# Reading a Binder Interface: Hsp-12.2, Mutation by Mutation

The target is the nematode heat shock protein Hsp-12.2.

Target sequence: MEDKKIEVAHSWKTDQWDWPLQQNDGVVKVTNTNEKFEVTLDAVFFTPKEIEVKVIKNQLVIHCMHESRTDEFGEIKREINRTYQLPLDVDTKTLKSNLTARGHLVISADKIH

Starting binder: PPDYYFKNYGKMSRKQQIRLDIRELRYAKARMIRYLREEGGDSPEALEEIAEADEYYNRRIARDEELLRQ

Here is the predicted structure of the unmutated complex.
């Protein structure tokens, strides 16, 4: 059974993001072997429509944001911003992104060989 | 920018933060299940995905509920 596919954008306006690479806070798993690259993020608070995945050159850019909500504690807005420098041996043409039923965003790619 | 932010979240006590997260997990569960049903209807595949989502979100909620008891 295939998870819900998140379209991977391979181009975007260059002035949209100027973020430094972040630590793996909120990263569930990273795999980087000679055969496979995979990163899994905890995106339980987001639906597929709220998730954007982009690849620009060798940078993987992930942005999750939901509409603001207001309650007894005030305004609530969750946003995930992640930028990863992809290993040079990742074949970015094979990069896939899927959101599982568990709310995990899984991004994977093959290696160049 | 931080992974997520909220004007008053950092001002809440840890227990208040956990209570908010539980509520938001319940909202997220309902939204995920609605999304899965809208995409797959009553197909066996959609029902399996819904059951998996229900189990996992409930497990996440239960973990946070246990934290409140500590």
């Amino acid at each position: 059974m295939e998870d819900k596919k998140i379209e991977v954008a391979h181009s975007w306006k260059t002035d949209q993001w100027d973020w430094p690479l972040q630590q793996n806070d909120g990263v569930v798993k990273v795999t980087n072997t000679n055969e496979k690259f995979e990163v899994t993020l905890d995106a339980v608070f987001f639906t597929p429509k709220e998730i954007e995945v982009k690849v620009i050159k060798n940078q993987l850019v992930i942005h999750c944001m939901h509409e603001s909500r207001t309650d007894e504690f005030g305004e609530i807005k969750r946003e995930i911003n992640r930028t990863y420098q992809l290993p040079l041996d990742v074949d970015t043409k094979t990069l896939k992104s899927n959101l599982t039923a568990r709310g995990h965003l899984v991004i994977s790619a093959d290696k160049i060989h | 920018p931080p992974d997520y932010y909220f004007k008053n979240y950092g001002k809440m006590s840890r227990k208040q933060q956990i209570r908010l997260d539980i509520r938001e997990l319940r909202y997220a569960k309902a939204r995920m299940i609605r999304y899965l049903r809208e995409e797959g209807g009553d197909s066996p595949e959609a029902l399996e995905e819904i059951a998996e989502a229900d189990e996992y979100y409930n497990r996440r909620i239960a973990r946070d509920e246990e934290l409140l008891r500590q």

Structures and binding outcomes alike are computed here, not measured, so take every effect on binding as a prediction.

## 1. R60E

In which direction does R60E push predicted binding?

Result: Downward. The mutant is predicted to bind worse than the parent, meaning the best design so far, so the starting binder remains the parent.

Arg60 sits in the binder's second helix, where it forms a salt bridge with the target's Asp42. Glu60 reverses the charge. The model doesn't settle on a reliable placement for this mutant, so its new contacts can't be read. A likely reason for the drop is that a negative side chain can't pair with a negative aspartate and would tend to be repelled by it.

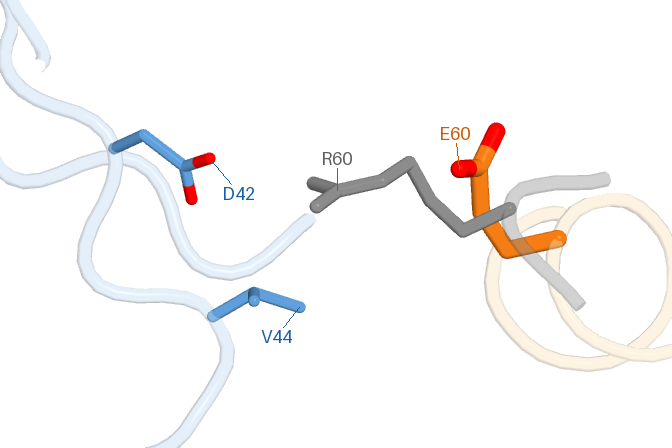
Close-up of R60E, with the old side chain in gray, the new one in orange and the target's Asp42 and Val44 in blue. In every panel, a dashed line is a polar contact in that particular model; the text counts only contacts that most of the models share.

## 2. F6P + Y27D

Does F6P + Y27D strengthen or weaken the modelled complex with the target?

Result: It strengthens it. The double mutant is predicted to bind better and becomes the new parent.

Phe6, in the binder's first loop, lies against the target's Phe73, Gly74, Glu75 and Ile76; Pro6 keeps only Ile76. Tyr27, in the first helix, has no lasting contact with the target, whereas Asp27 forms a salt bridge with the target's Arg69. Nearby, the side chain of binder Arg31 now hydrogen-bonds to the backbone of target Phe45 and rests on His66. The new charge pair at Asp27 may well help, but the two mutations arrive together, so neither can be given the credit.

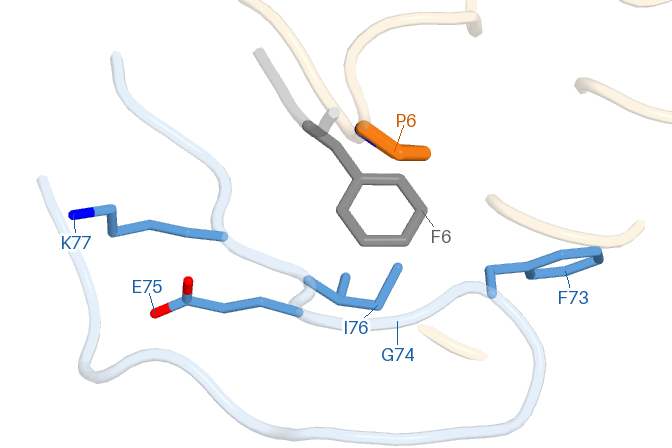
Close-up of F6P, with the target's Phe73, Gly74, Glu75, Ile76 and Lys77.

## 3. E49V

With respect to the target, would you kindly let me know whether the E49V mutant is predicted to be an improvement on the parent?

Result: Yes, an improvement. E49V is carried forward in the new parent.

Glu49 is in the binder's second helix. It forms a salt bridge with the target's Lys4 but also lies near the like-charged Glu2. Val49 gives up both and rests on the target's Trp12, which binder Ala46 now touches too. Some contacts disappear elsewhere, including the salt bridge between binder Glu24 and target Arg69. The gain probably reflects a nonpolar side chain suiting the broad aromatic surface of Trp12 better than a charged one.

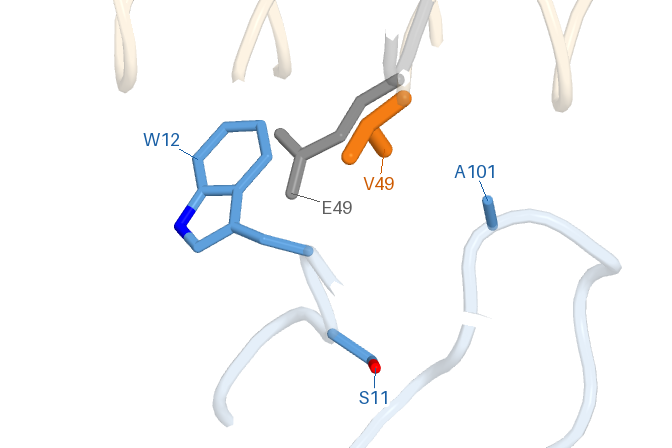
Close-up of E49V, with the old binder laid onto the new pose and the target's Ser11, Trp12 and Ala101 shown.

## 4. Y5A

Is this binder predicted to be a worse binder after Y5A than the parent is?

Result: Yes, it is predicted to bind worse. The parent is unchanged.

Tyr5 belongs to the binder's first loop, and its ring lies against the target's Lys77 and Arg78. Ala5 sits in the same place but makes only slight contact with either. The likely cause is size: alanine is too small to cover the surface that the tyrosine ring covers.

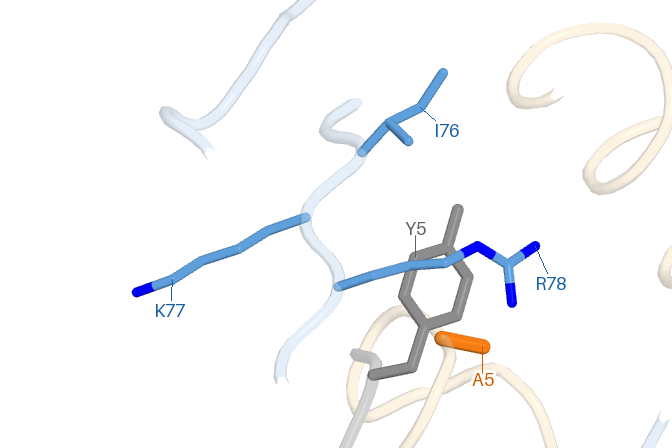
Close-up of Y5A, with the target's Ile76, Lys77 and Arg78.

## 5. Y35N

In which direction does Y35N push predicted binding?

Result: Sharply downward. The mutant is predicted to be far worse, and the parent stays.

Tyr35, in the binder's first helix, rests on the target's His10, Thr47 and Pro48. Asn35 keeps only Pro48. The whole binder also shifts in the model: Leu20 picks up contacts with target Phe73 and Ile76, while Arg31 loses His66 and Met32 loses Thr47. It seems likely that the small, polar asparagine can't replace the broad contact of an aromatic ring here.

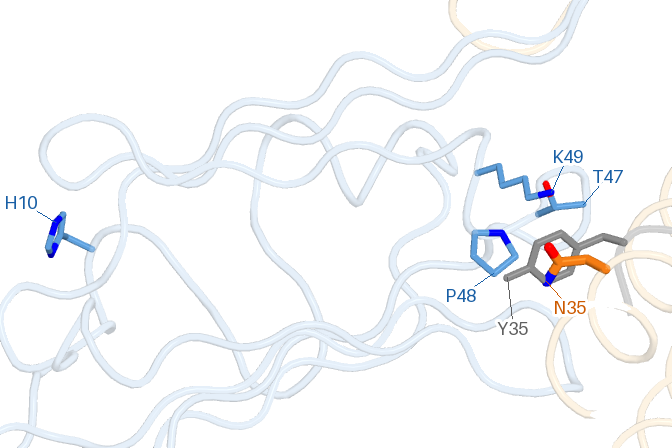
Close-up of Y35N, with the target's His10, Thr47, Pro48 and Lys49.

## 6. E38P

Does E38P strengthen or weaken the modelled complex with the target?

Result: It weakens it. The mutant is predicted to bind worse and is not carried forward.

Glu38 lies further along the binder's first helix and only grazes the target's Lys49. Pro38 has no lasting contact at all. Such a small direct loss explains little by itself. Other contacts change as well: binder Tyr5 leaves Lys77, Leu36 leaves His10 and Ala46 leaves Trp12. One possible reason is that proline fits poorly within a helix and may disturb the residues around it.

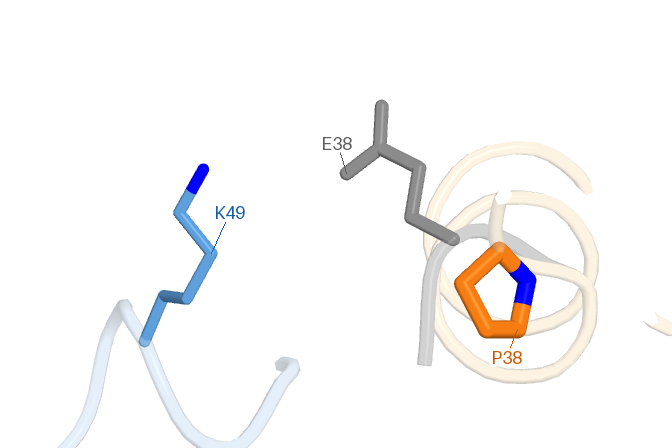
Close-up of E38P, with the target's Lys49.

## 7. D27Y + V49A

With respect to the target, would you kindly let me know whether the D27Y + V49A mutant is predicted to be an improvement on the parent?

Result: No, a step backward. The double mutant is predicted to bind worse, so the parent keeps both Asp27 and Val49.

In the first helix, Asp27 both touches the target's Arg69 and forms a salt bridge with it; Tyr27 keeps the touch but not the charge pair. In the second helix, Val49 rests on the target's Trp12, while the smaller Ala49 loses that contact and only brushes Ala101. Either loss could plausibly contribute, one of charge and one of nonpolar bulk, but this mutant can't separate them.

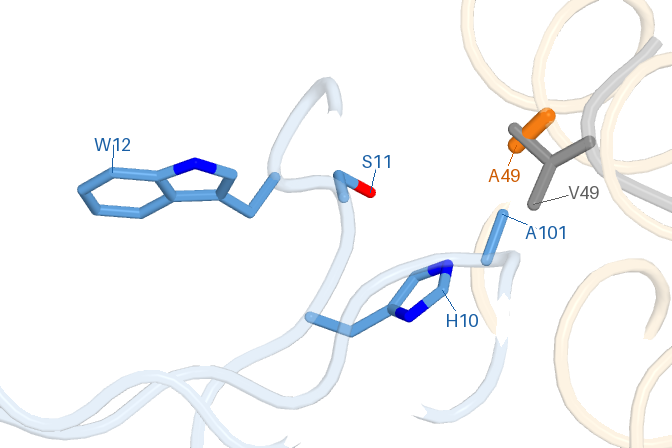
Close-up of V49A, with the target's His10, Ser11, Trp12 and Ala101.

## 8. D21Y

Is this binder predicted to be a worse binder after D21Y than the parent is?

Result: Yes, it is predicted to bind worse. The parent stays as it was.

Asp21, in the binder's first helix, forms a salt bridge with the target's Arg78 and lies against Phe45. Tyr21 makes only light contact with Trp19, Phe45 and Arg78. Binder Met12 and Leu20 both gain contact with target Phe73, yet the prediction still falls. The likely reason is that tyrosine has no negative charge to pair with the arginine.

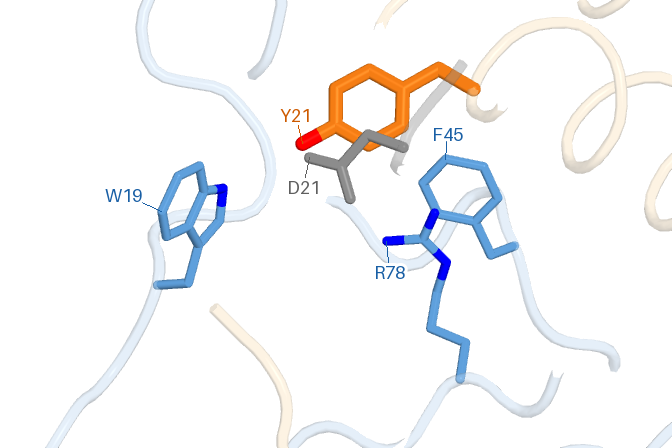
Close-up of D21Y, with the target's Trp19, Phe45 and Arg78.

## 9. E52W

In which direction does E52W push predicted binding?

Result: Downward. The mutant is predicted to bind worse, and the parent is kept.

Glu52, in the binder's second helix, has two polar links to the target: a hydrogen bond to Thr14 and a salt bridge with Arg102. Trp52 rests against both residues but makes neither link. The extra aromatic surface apparently doesn't make up for the lost negative charge beside Arg102.

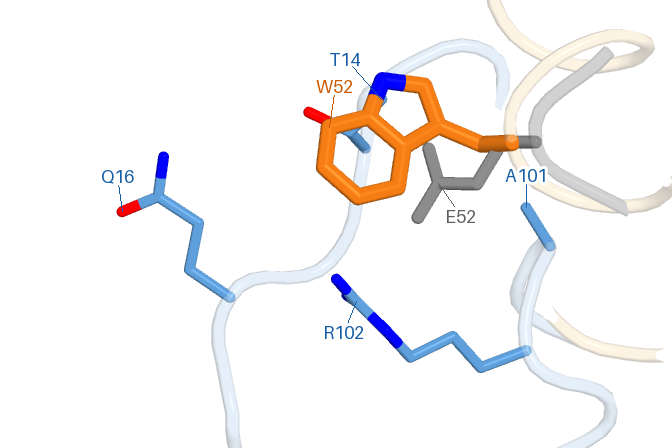
Close-up of E52W, with the target's Thr14, Gln16, Ala101 and Arg102.

## 10. E39K + R60E

Does E39K + R60E strengthen or weaken the modelled complex with the target?

Result: It weakens it greatly. The double mutant is predicted to be far worse, and the parent stands.

Glu39, in the first helix, barely meets the target's Trp12, and Lys39 has no lasting contact. Arg60, in the second helix, pairs with the target's Asp42 and lies against Trp19 and Val44; Glu60 keeps none of this. The binder also shifts in the model. Losing the charge pair at Asp42 is a likely contributor, in line with the earlier test of R60E alone, but the share due to E39K remains unknown.

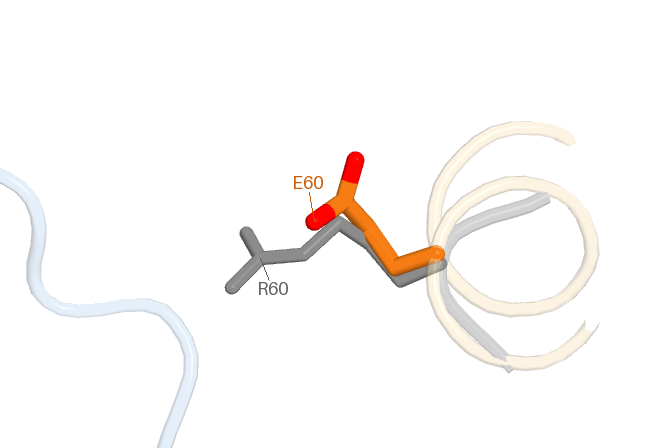
Close-up of R60E, with the old binder laid onto the new pose and no target residue close enough to be drawn.

## 11. A53S

With respect to the target, would you kindly let me know whether the A53S mutant is predicted to be an improvement on the parent?

Result: Yes, an improvement. The mutant is predicted to bind better and becomes the new parent.

Ala53, in the binder's second helix, rests on the target's Ala101. Ser53 keeps that contact, and its side chain adds a hydrogen bond to the backbone of Ala101. Elsewhere, binder Asp27 gains contact with target Ile76. The benefit probably comes from serine adding a polar group while staying small enough for the same spot.

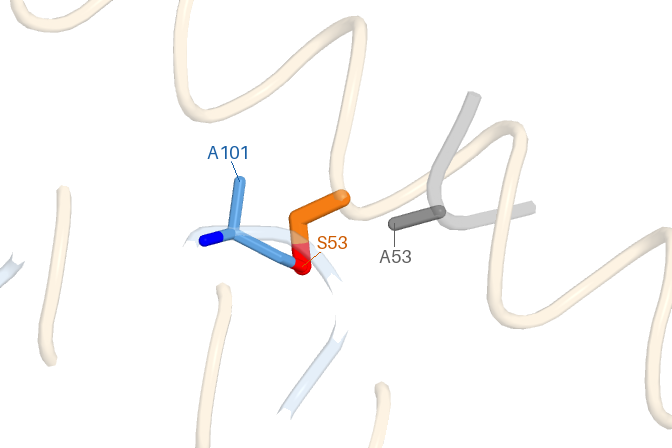
Close-up of A53S, with the target's Ala101.

## 12. E66R

Is this binder predicted to be a worse binder after E66R than the parent is?

Result: No, it is predicted to bind about the same. With no gain to carry forward, the parent stays.

Residue 66 lies toward the end of the binder's second helix. Neither Glu66 nor Arg66 has a lasting contact with the target. Even a full reversal of charge makes little predicted difference, probably because the side chain is away from the interface.

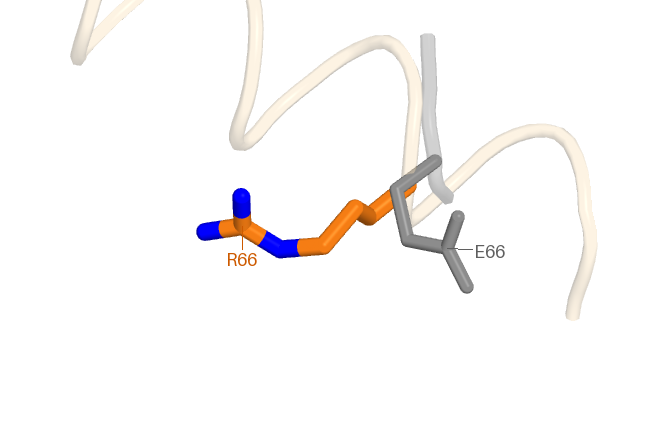
Close-up of E66R, with no target residue close enough to be drawn.

## 13. M32W

In which direction does M32W push predicted binding?

Result: Downward. The mutant is predicted to bind worse, and Met32 stays in the parent.

Met32, in the binder's first helix, lies against the target's Thr47, Pro48 and Leu99. Trp32 touches the same three residues, so the direct contacts don't explain the drop. Around it, binder Arg23 loses a hydrogen bond to the backbone of target Gly74, Asp27 loses Ile76 and Tyr35 loses Thr47. Perhaps the larger tryptophan crowds a space that methionine fills more comfortably.

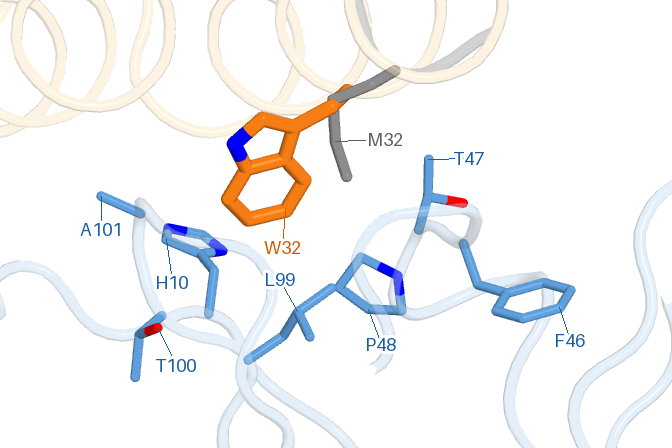
Close-up of M32W, with the target's His10, Phe46, Thr47, Pro48, Leu99, Thr100 and Ala101.

## 14. Y4F + R60E

Does Y4F + R60E strengthen or weaken the modelled complex with the target?

Result: It weakens it greatly. The double mutant is predicted to be far worse and is not carried forward.

Tyr4, in the first loop, only skims the target's Glu79 and Ile80, while Phe4 rests on Arg78. In the second helix, Arg60 again gives up its salt bridge with target Asp42 and its contact with Val44, and Glu60 finds no lasting replacement. The binder shifts, and its first loop gains backbone hydrogen bonds to the target through Asp3 and Tyr5. The charge reversal at residue 60 is a likely contributor, but the effect of Y4F can't be isolated.

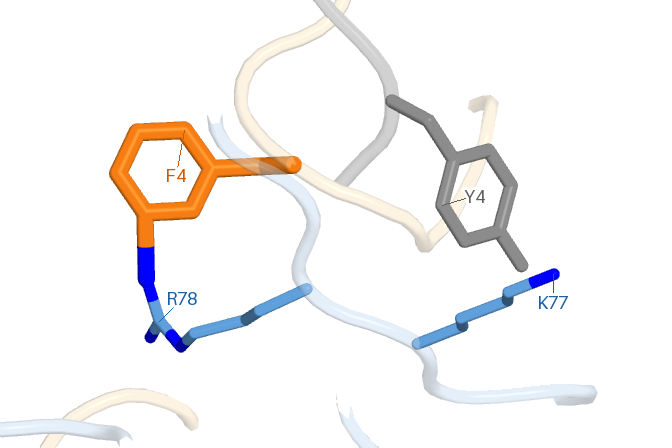
Close-up of Y4F, with the old binder laid onto the new pose and the target's Lys77 and Arg78 shown.

## 15. L25V

With respect to the target, would you kindly let me know whether the L25V mutant is predicted to be an improvement on the parent?

Result: No, a large step backward. The mutant is predicted to be far worse, and the parent keeps Leu25.

Leu25, in the binder's first helix, rests on the target's Val44 and Phe45. Val25 still meets Phe45 but loses Val44. Both side chains are nonpolar, so the likely difference is size: valine is shorter and covers less of the target. The fall is steep for so small a change, and this one lost contact may not be the whole story.

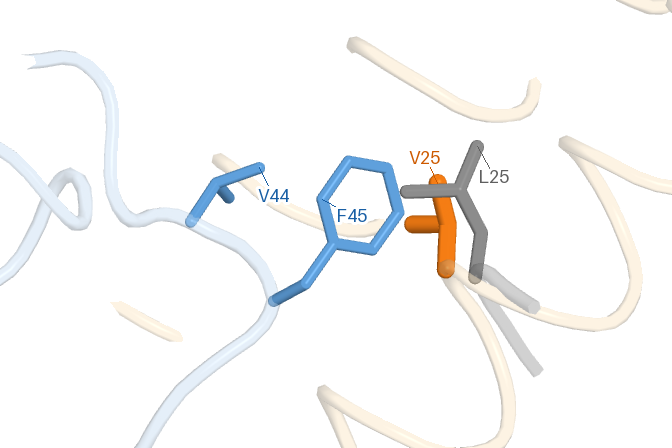
Close-up of L25V, with the target's Val44 and Phe45.

## 16. S53A + D64L

Is this binder predicted to be a worse binder after S53A + D64L than the parent is?

Result: Yes, it is predicted to bind worse. The parent retains Ser53 and Asp64.

Both residues are in the binder's second helix. Ser53 touches the target's Ala101 and hydrogen-bonds to its backbone; Ala53 keeps only the touch. Residue 64 has no lasting contact with the target as either aspartate or leucine. The binder also shifts in the model. The lost hydrogen bond is a reasonable suspect, though D64L could contribute in ways the contacts don't show.

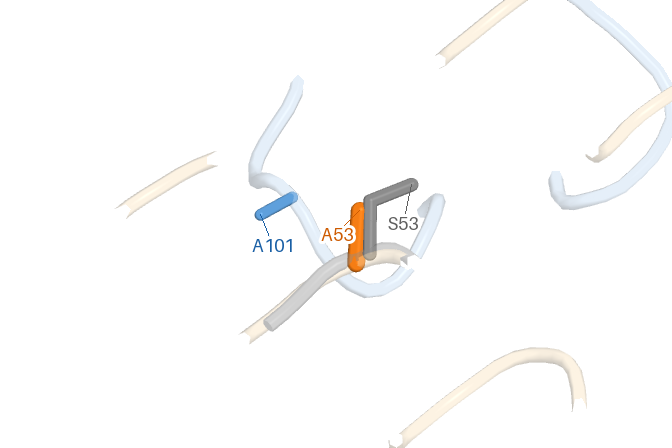
Close-up of S53A, with the target's Ala101.

## 17. R31A

In which direction does R31A push predicted binding?

Result: Sharply downward. The mutant is predicted to be far worse, and the parent is unchanged.

Arg31, in the binder's first helix, does three jobs: it forms a salt bridge with the target's Glu50, its side chain hydrogen-bonds to the backbone of Phe45, and it rests on His66. Ala31 merely brushes Thr47. New contacts from binder Pro6, Met12 and Leu20 don't rescue the prediction. The likely reason is that alanine has neither the charge nor the reach to do any of those jobs.

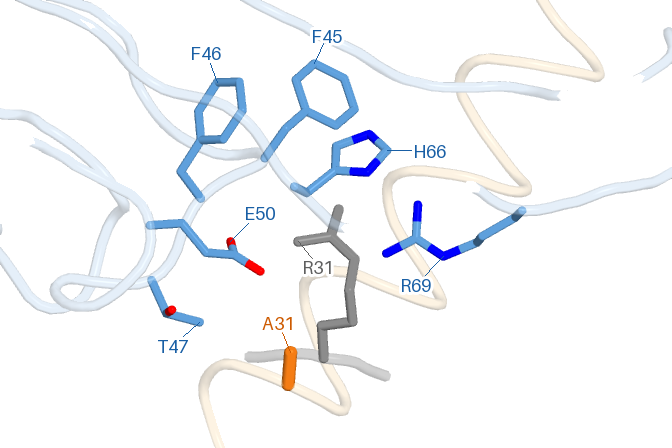
Close-up of R31A, with the target's Phe45, Phe46, Thr47, Glu50, His66 and Arg69.

## 18. R34W

Does R34W strengthen or weaken the modelled complex with the target?

Result: It does neither. The mutant is predicted to bind about as well as the parent, which stays in place.

Residue 34 is in the binder's first helix, but neither Arg34 nor Trp34 keeps a lasting contact with the target. The one noted change is elsewhere, where binder Asp3 comes to rest on target Ile80. Swapping a charged side chain for a large aromatic one probably matters little here because neither engages the target.

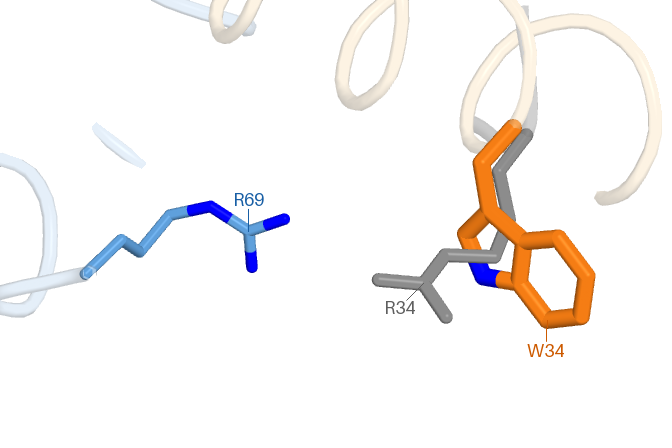
Close-up of R34W, with the target's Arg69.

## 19. A28E

With respect to the target, would you kindly let me know whether the A28E mutant is predicted to be an improvement on the parent?

Result: No, a large step backward. The mutant is predicted to be far worse, and the parent keeps Ala28.

Ala28, in the binder's first helix, rests on the target's Phe45. With Glu28, the model gives no dependable placement of the binder, so there are no new contacts to interpret. A likely reason is that glutamate brings both bulk and negative charge to a place where a small, nonpolar side chain lies against an aromatic ring.

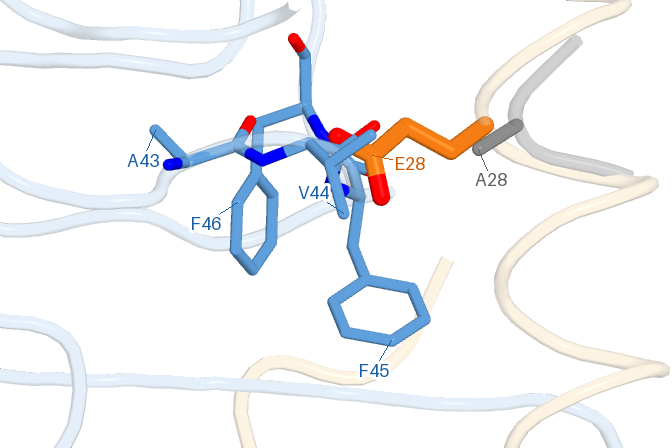
Close-up of A28E, with the variant laid onto the earlier design's pose and the target's Ala43, Val44, Phe45 and Phe46 shown.

## The overall best design

The best design is the parent that emerged from A53S. It differs from the starting binder by F6P, Y27D, E49V and A53S, and is predicted to bind far better.

Final binder: PPDYYPKNYGKMSRKQQIRLDIRELRDAKARMIRYLREEGGDSPEALEVIAESDEYYNRRIARDEELLRQ

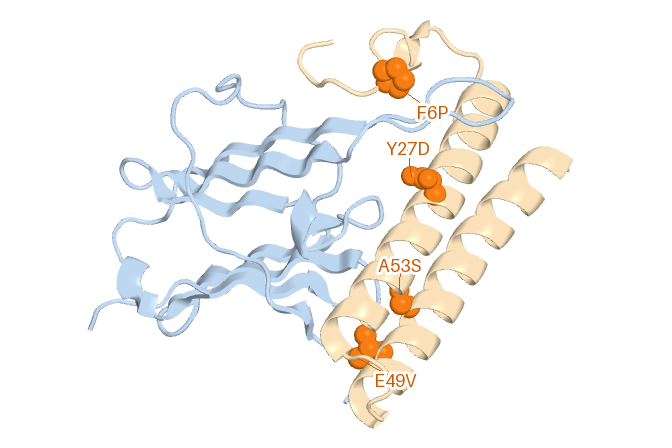
The whole final complex, with the target in pale blue, the binder in pale orange and the side chains that differ from the start as orange spheres.

## What this target wants from a binder

The predictions favor a first helix that combines nonpolar contact with well-placed charge. Leu25 and Ala28 meet the target around Val44 and Phe45: position 25 favors leucine over the shorter valine, and position 28 favors small and nonpolar over glutamate. Further along, Met32 does better than tryptophan, and Tyr35 far better than asparagine.

Charge should complement the target. Asp21 facing target Arg78, Arg31 facing Glu50 and Glu52 facing Arg102 each do better than the uncharged replacements tried. Arg60 suits target Asp42; glutamate there fares worse alone and far worse in two combinations. Aspartate at position 27, facing target Arg69, looks favorable, but it was only ever changed alongside another residue.

In the second helix, position 49 favors valine over glutamate. Alanine there came only with a second mutation, so its own effect is uncertain. Position 53 favors a small side chain that can also hydrogen-bond: serine beats alanine directly, and the combined reversal agrees without proving it. In the first loop, Tyr5 is worth keeping over alanine, while the value of Pro6 remains unseparated from that of Asp27.

The predictions advise against reversing a paired charge, trimming side chains that cover the target, or adding bulk merely to gain surface. Proline at position 38 is also disfavored, though its contacts don't fully show why. Positions 34 and 66 appear tolerant of the single changes tried, so they offer little leverage on predicted binding.